The target is a phage head-tail adapter protein from Bacillota.

Target sequence: MAKNNNGKIFVERETFEKNGRTFFSYFIKGVIRGKDVKVAVVPPDKGGYTVLDIVFGNEMSAELILKPYEIKDEATGRVIAGNSYAVQSVDEDGEIYECSVKPYRNSDKALLAMLVKRAA

Starting nanobody, numbered sequentially along the chain: QVQLVESGGGLVQPGGSLRLSCAASGFTDDDYSMNWVRQPPGKGLEWVSAILWEDGEKYYADSVEGRFTIIRDNDKKMVYLQMTSLKTEDTAVYYCARVNIFYYDEDDDDLDPEGQGTQVTVSS

Predicted starting complex, target first:
């Protein structure tokens, strides 16, 4: 029977070298059917990197959640609505650490959908 | 080697229904999901739906949830996408793909399409 982790995830950071420069890659680790899965994600900005570094560095558990958004397209005047994925963690003092993330590969899109916290 | 063949596309009016088929020749094991992805005209790939091969757990993109149903037939090695309440934004080439959910290879993206896909056109 499928085992749902209720959106509980951890953040992992790995170091990669490209063209003589060091870069960080971020992964979400969760559980699907009792087995560990790994999903590559990209934070949107420096603030997002800081949040992921805090969650990773303190070994915090987190949740993968969906957040709705709406964007008005200035060229057409249309409203574009959708959902984005976010990592959210709350520490023992109640402080909230949250940032949006995007999947790195198309396969990561499918895996994020499998790991996201679903409403009861 | 697993070979995936999509069929069932066509031209439909908004509000209509269509059923896509994916024939999987070869072996598919318990560590895989079967997926539908689509590519709208002039846009990148969009993941649509997945079903875990072993237990049949189903997943949907928000844009299609409540309108599309993914169906598996393990005996016939078939996966279907039953589409209802079709909208013009559903117009795309639809591809079927197998994803290994427990093995990560950063150099290989399982959802990148390798076949011809099947065209769905929703037009008033």
């Amino acid at each position: 029977m499928a085992k749902n982790n209720n959106g509980k995830i951890f953040v992992e950071r790995e170091t990669f070298e490209k063209n003589g420069r060091t870069f960080f890659s971020y992964f979400i680790k969760g559980v699907i059917r009792g087995k560990d899965v790994k999903v590559a994600v990209v934070p949107p900005d420096k603030g997002g990197y800081t949040v992921l570094d805090i969650v990773f560095g303190n070994e915090m558990s987190a949740e993968l959640i969906l957040k709705p958004y709406e964007i008005k397209d200035e060229a057409t005047g249309r409203v574009i609505a959708g959902n984005s994925y976010a990592v959210q963690s709350v520490d023992e003092d109640g402080e909230i650490y949250e940032c949006s993330v995007k999947p790195y590969r198309n396969s990561d899109k499918a895996l994020l959908a499998m790991l996201v916290k679903r409403a009861a | 080697q697993v070979q995936l063949v999509e069929s069932g596309g066509g031209l439909v009016q908004p509000g209509g229904s269509l059923r896509l088929s994916c024939a999987a020749s070869g072996f598919t094991d318990d560590d895989y999901s079967m997926n539908w992805v689509r590519q709208p005209p002039g846009k990148g790939l969009e993941w649509v739906s997945a079903i875990l091969w072993e237990d049949g757990e189903k997943y949907y993109a928000d844009s299609v949830e409540g309108r599309f149903t993914i169906i598996r037939d393990n005996d016939k090695k078939m996966v279907y996408l039953q589409m209802t309440s079709l909208k013009t934004e559903d117009t795309a080439v639809y591809y079927c793909a197998r994803v290994n959910i427990f093995y990560y290879d950063e150099d290989d993206d399982d959802l990148d399409p390798e076949g011809q896909g099947t065209q769905v056109t929703v037009s008033s």

Every structure and every change in binding here is computed, not measured.

We begin with three binder edits: E to W at position 54, D to Y at 110 and L to N at 111. This form is predicted to grip the target less tightly than the parent sequence, meaning the best design so far. In the parent, E54 forms a salt bridge with target R33, and the backbone at 110 and 111 hydrogen-bonds to target S107. The variant has no reliable pose, so the lost charge pair is only a suspect.

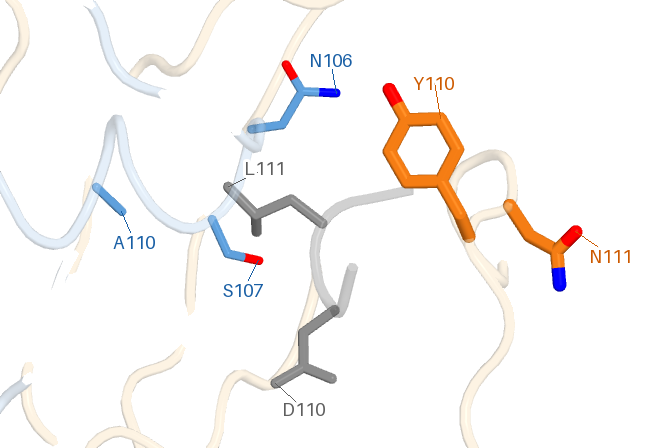
D to Y at 110 and L to N at 111 on the parent's pose, with old side chains gray, new ones orange, and target N106, S107 and A110 blue. Only one of the repeated predictions is pictured each time, with dashes for its possible hydrogen bonds; the text follows the consensus of the predictions, so the two can differ.

Grafting D to G at position 31 and V to Q at 99 onto the parent sequence improves its modelled grip. Glycine gives up a salt bridge with target K35. Where valine only grazes target S107, glutamine hydrogen-bonds to its backbone and rests against both it and target L111. Binder W47 also gains contacts with target N106 and K109 as binder L45 loses them. The gains presumably outweigh the losses, and we carry both edits forward.

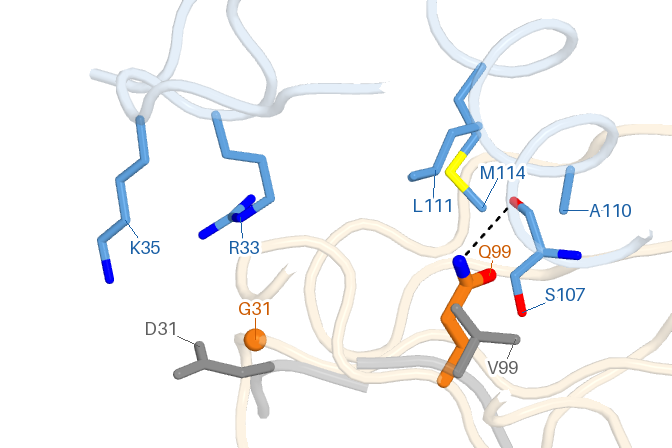
V to Q at 99 and D to G at 31, with target K35, S107 and L111.

Next, D to W at position 30 and Y to M at 59 greatly weaken predicted binding. The parent's D30 hardly meets target K35, but its Y59 lies against target A113, M114 and R118. No dependable pose emerges; perhaps flexible methionine cannot cover that helical surface as a broad ring does.

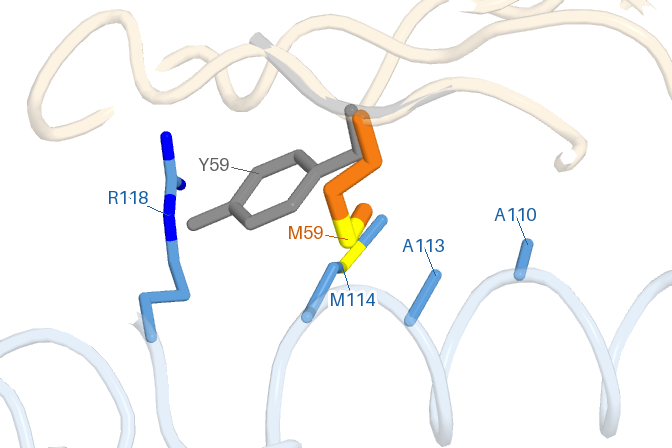
Y to M at 59 on the parent's pose, with target A113, M114 and R118.

With D to Y at position 108 and L to D at 111, computed binding strength is far lower than for the parent sequence. There, binder D108 makes a backbone hydrogen bond to target R105, and binder L111 covers target N106 and S107. The new contacts are uncertain, but a charge in leucine's place could be costly to bury.

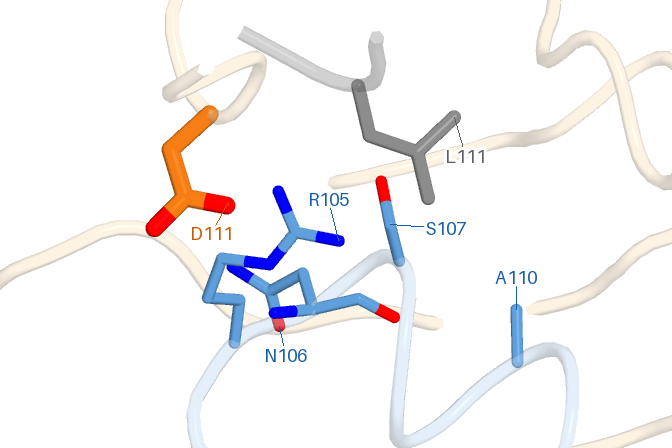
L to D at 111 on the parent's pose, with target R105, N106 and S107.

Judged against the parent sequence, E to G at position 57, Y to R at 59 and Q to Y at 99 confer sharply diminished predicted binding. They remove a salt bridge to target R118, the ring on the helix and the glutamine that bonds to target S107. The new arginine might also repel R118, though we have no trustworthy pose to check.

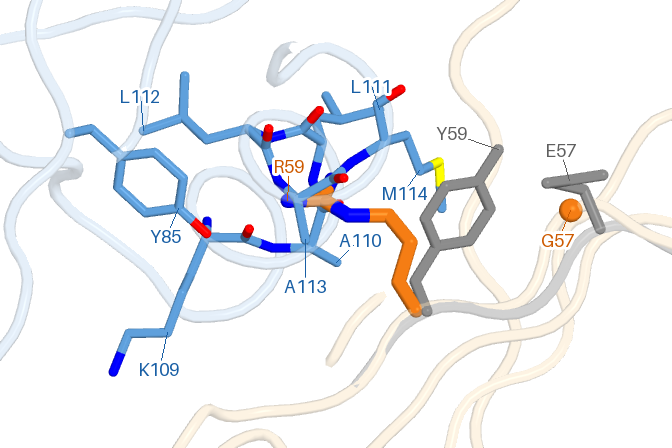
Y to R at 59 and E to G at 57 on the parent's pose, with target A110, A113 and M114.

Given Q to L at position 99, E to D at 106 and D to T at 109, the variant is expected to fall far short of the parent sequence. The parent's E106 only brushes target R105, whereas its Q99 and D109 both hydrogen-bond to target S107. Leucine's side chain cannot do that, and threonine lacks aspartate's charge. Disturbing both together may be the problem, but the pose is unresolved.

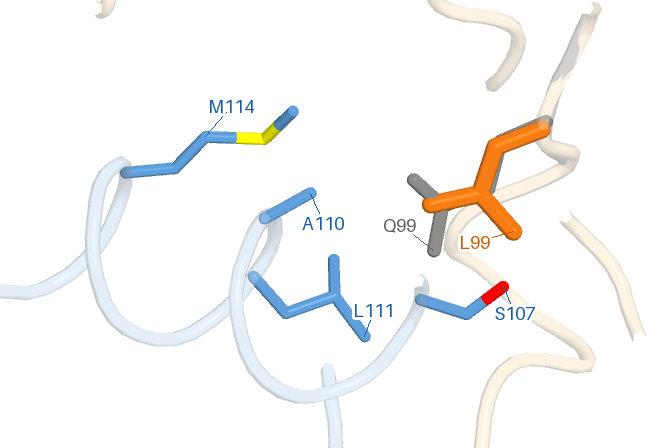
Q to L at 99 on the parent's pose, with target S107, A110 and L111.

The form with D to Y at position 55, Y to M at 59 and L to T at 111 is predicted to grip far less tightly. It gives up the acid paired with target R33, the ring against target M114 and the leucine over target N106 and S107. It cannot be placed reliably, and any of these losses could matter.

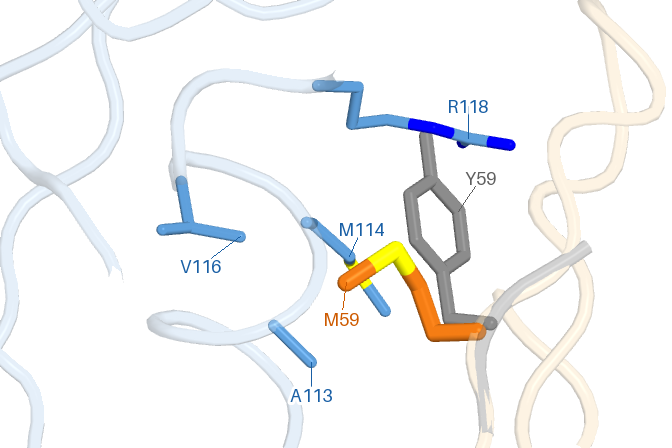
Y to M at 59 on the parent's pose, with target A113, M114, V116 and R118.

Grafting D to T at position 30 and D to S at 110 onto the parent sequence loosens its modelled grip. Both aspartates are marginal contacts; threonine finds no steady partner, and serine just skims target R105. Elsewhere, binder W47 loses its hold on target N106, and binder Q99 stops packing against target S107. The cost may therefore be indirect.

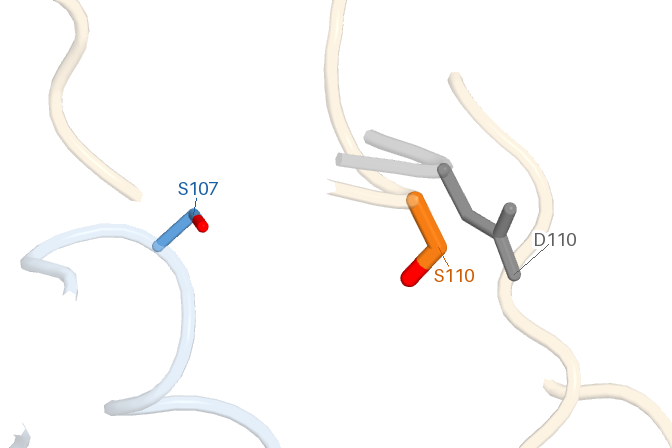
D to S at 110, with target S107.

Now S to I at position 33, L to V at 52 and D to S at 109 weaken predicted binding. Isoleucine reaches target A110, L111 and M114, much more than serine does. But valine loses leucine's contact with M114, and serine at 109 loses aspartate's contacts with target R105 and S107. The pose shifts, and binder W47 leaves target A110 and A113. Better local packing apparently cannot pay for the rest.

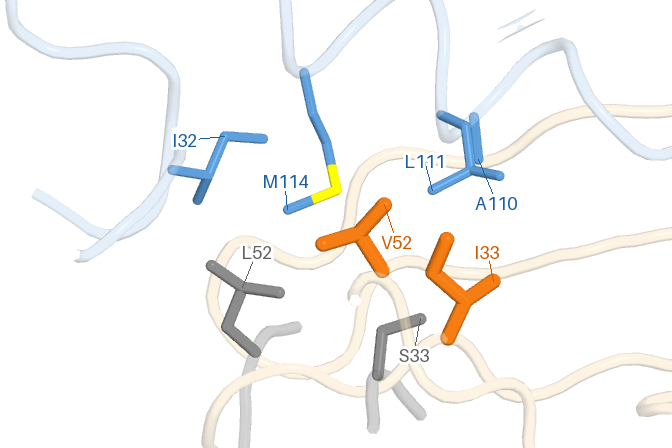
S to I at 33 and L to V at 52, with target A110, L111 and M114.

For E to Q at position 54 with Y to Q at 104, computed binding strength is far below that of the parent sequence. The parent's E54 pairs with target R33, and its Y104 sits on the strand residues F27 and A40 of the target. We get no firm pose, but glutamine offers neither a charge nor a ring, which may explain the drop.

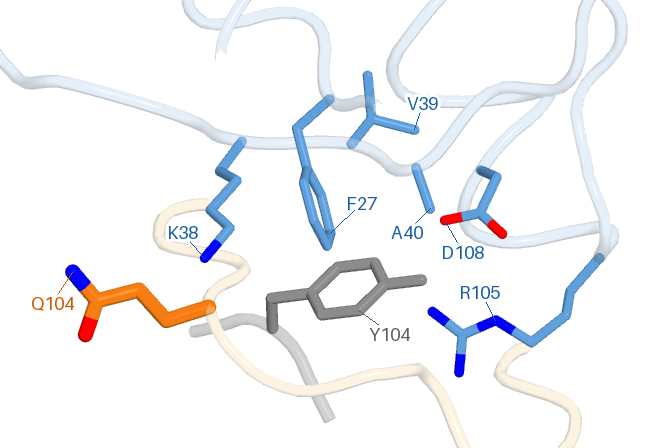
Y to Q at 104 on the parent's pose, with target F27, K38 and A40.

Compared with the parent sequence, F to Y at position 102 and Y to S at 104 confer much poorer predicted binding. Binder F102 nestles against target K35 and V37, where an added hydroxyl may fit badly. Serine, meanwhile, is probably too small to span target F27 and A40. The new contacts remain unknown.

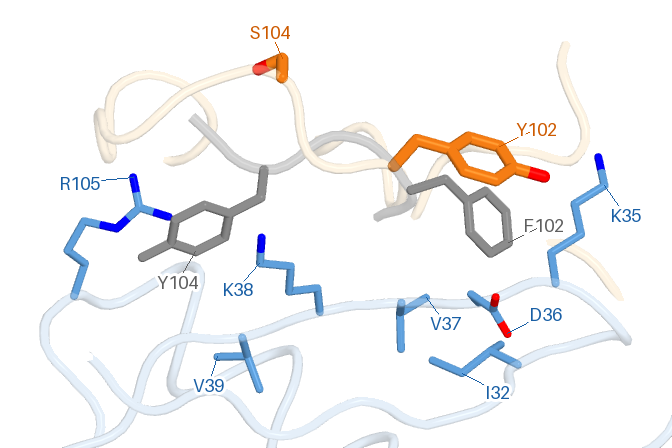
F to Y at 102 and Y to S at 104 on the parent's pose, with target K35, V37 and K38.

Given N to I at position 35, D to Y at 108 and D to F at 109, the variant is expected to trail the parent sequence badly. The parent's N35 scarcely reaches target A110, but both aspartates contact target R105, and D109 also bonds to target S107. No clear pose results. Bulky neutral rings plausibly suit this basic, polar patch less than small acids do.

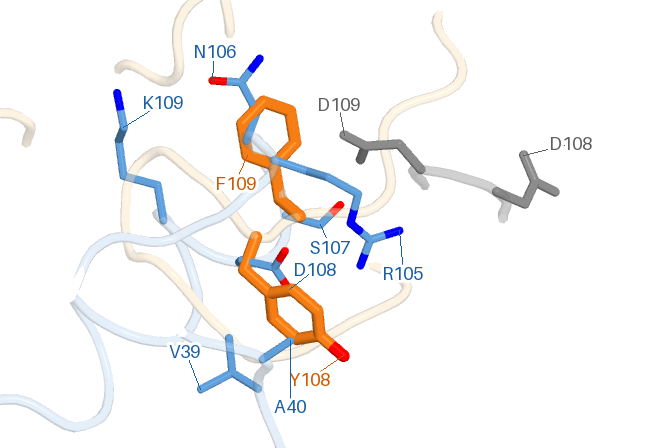
D to F at 109 and D to Y at 108 on the parent's pose, with target R105, N106 and S107.

The form with K to W at position 58 and Q to Y at 99 is predicted to hold the target far more loosely. The parent's K58 only grazes target R118, while its Q99 fits against target S107 and L111. Tyrosine may be too large there, although without a settled pose we cannot rule out the tryptophan.

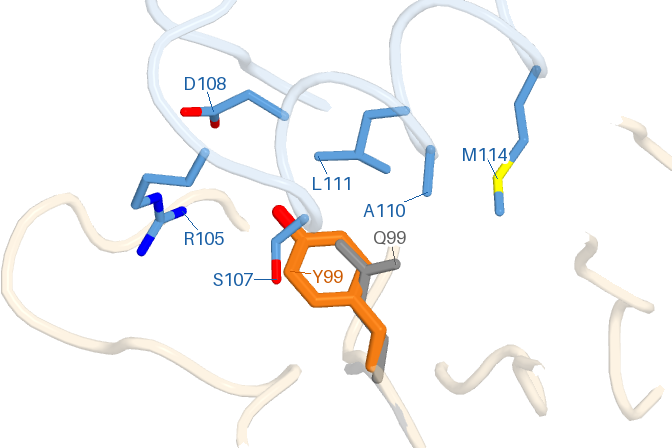
Q to Y at 99 on the parent's pose, with target S107, A110 and L111.

Grafting S to L at position 33, K to T at 58 and Q to V at 99 onto the parent sequence greatly improves its modelled grip. Serine and lysine make only glancing contacts; now leucine presses on target A110, and T58 makes a backbone hydrogen bond to target K117. Valine, the starting residue, keeps contact with target L111, so glutamine's hydrogen bond appears dispensable. Binder D55 switches from target R33 to R118, and binder E57 and Y59 settle against K117, while binder L52 leaves target M114. Nonpolar packing and one less positive charge near this basic stretch may both help. We keep all three edits.

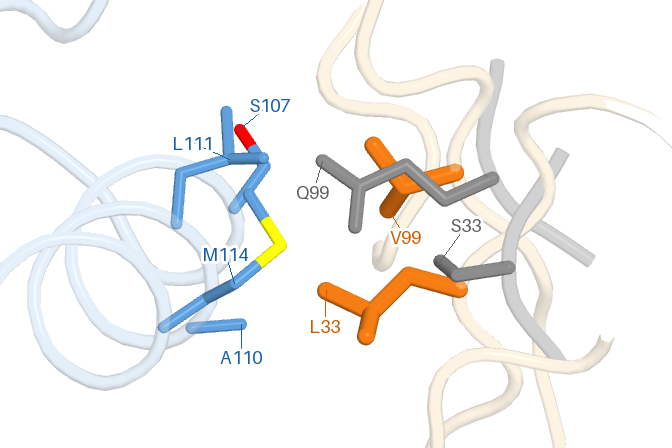
Q to V at 99 and S to L at 33, with target S107, A110, L111 and M114.

In this new parent sequence, E to W at position 57, I to F at 101 and Y to A at 104 greatly weaken predicted binding. The parent's E57 pairs with target K117, its I101 sits among target I32, V37, L111 and M114, and its Y104 covers target F27, K38, A40 and R105 while hydrogen-bonding to target D108. The variant has no convincing pose. Lost charge, crowding at 101 and a gap at 104 could each contribute.

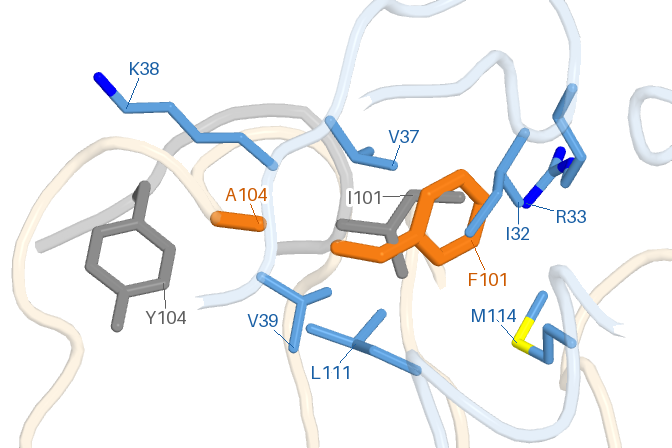
I to F at 101 and Y to A at 104, with target I32, V37, K38, L111 and M114.

The best design overall thus differs from the start by D to G at position 31, S to L at 33 and K to T at 58. It is predicted to bind far better, with a confidently modelled interface.

Its sequence: QVQLVESGGGLVQPGGSLRLSCAASGFTDDGYLMNWVRQPPGKGLEWVSAILWEDGETYYADSVEGRFTIIRDNDKKMVYLQMTSLKTEDTAVYYCARVNIFYYDEDDDDLDPEGQGTQVTVSS

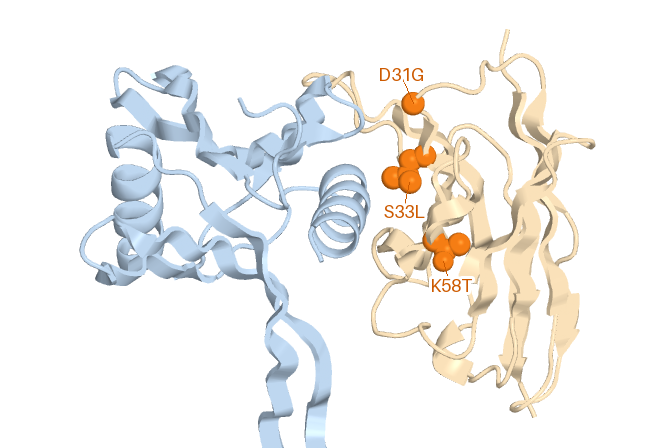
The final complex, with the target pale blue, the binder pale orange and side chains that differ from the start as orange spheres.

So what does this target want? Since the edits always come in groups, each preference is an inference. The predictions favor nonpolar cover for the target helix around A110 to M114: rings at binder positions 47 and 59, and aliphatic side chains at 33, 99 and 101. On the target's strands, they favor the binder's aromatic F102 and Y104. Around target R105 to S107, they favor aspartate at binder position 109 and leucine at 111. Facing target R33, K117 and R118, they favor acids at binder positions 54, 55 and 57, with a small neutral residue at 58. They disfavor removing those acids, giving up the rings at 59 and 104, making binder position 111 polar, or crowding 99 and 101 with aromatic side chains.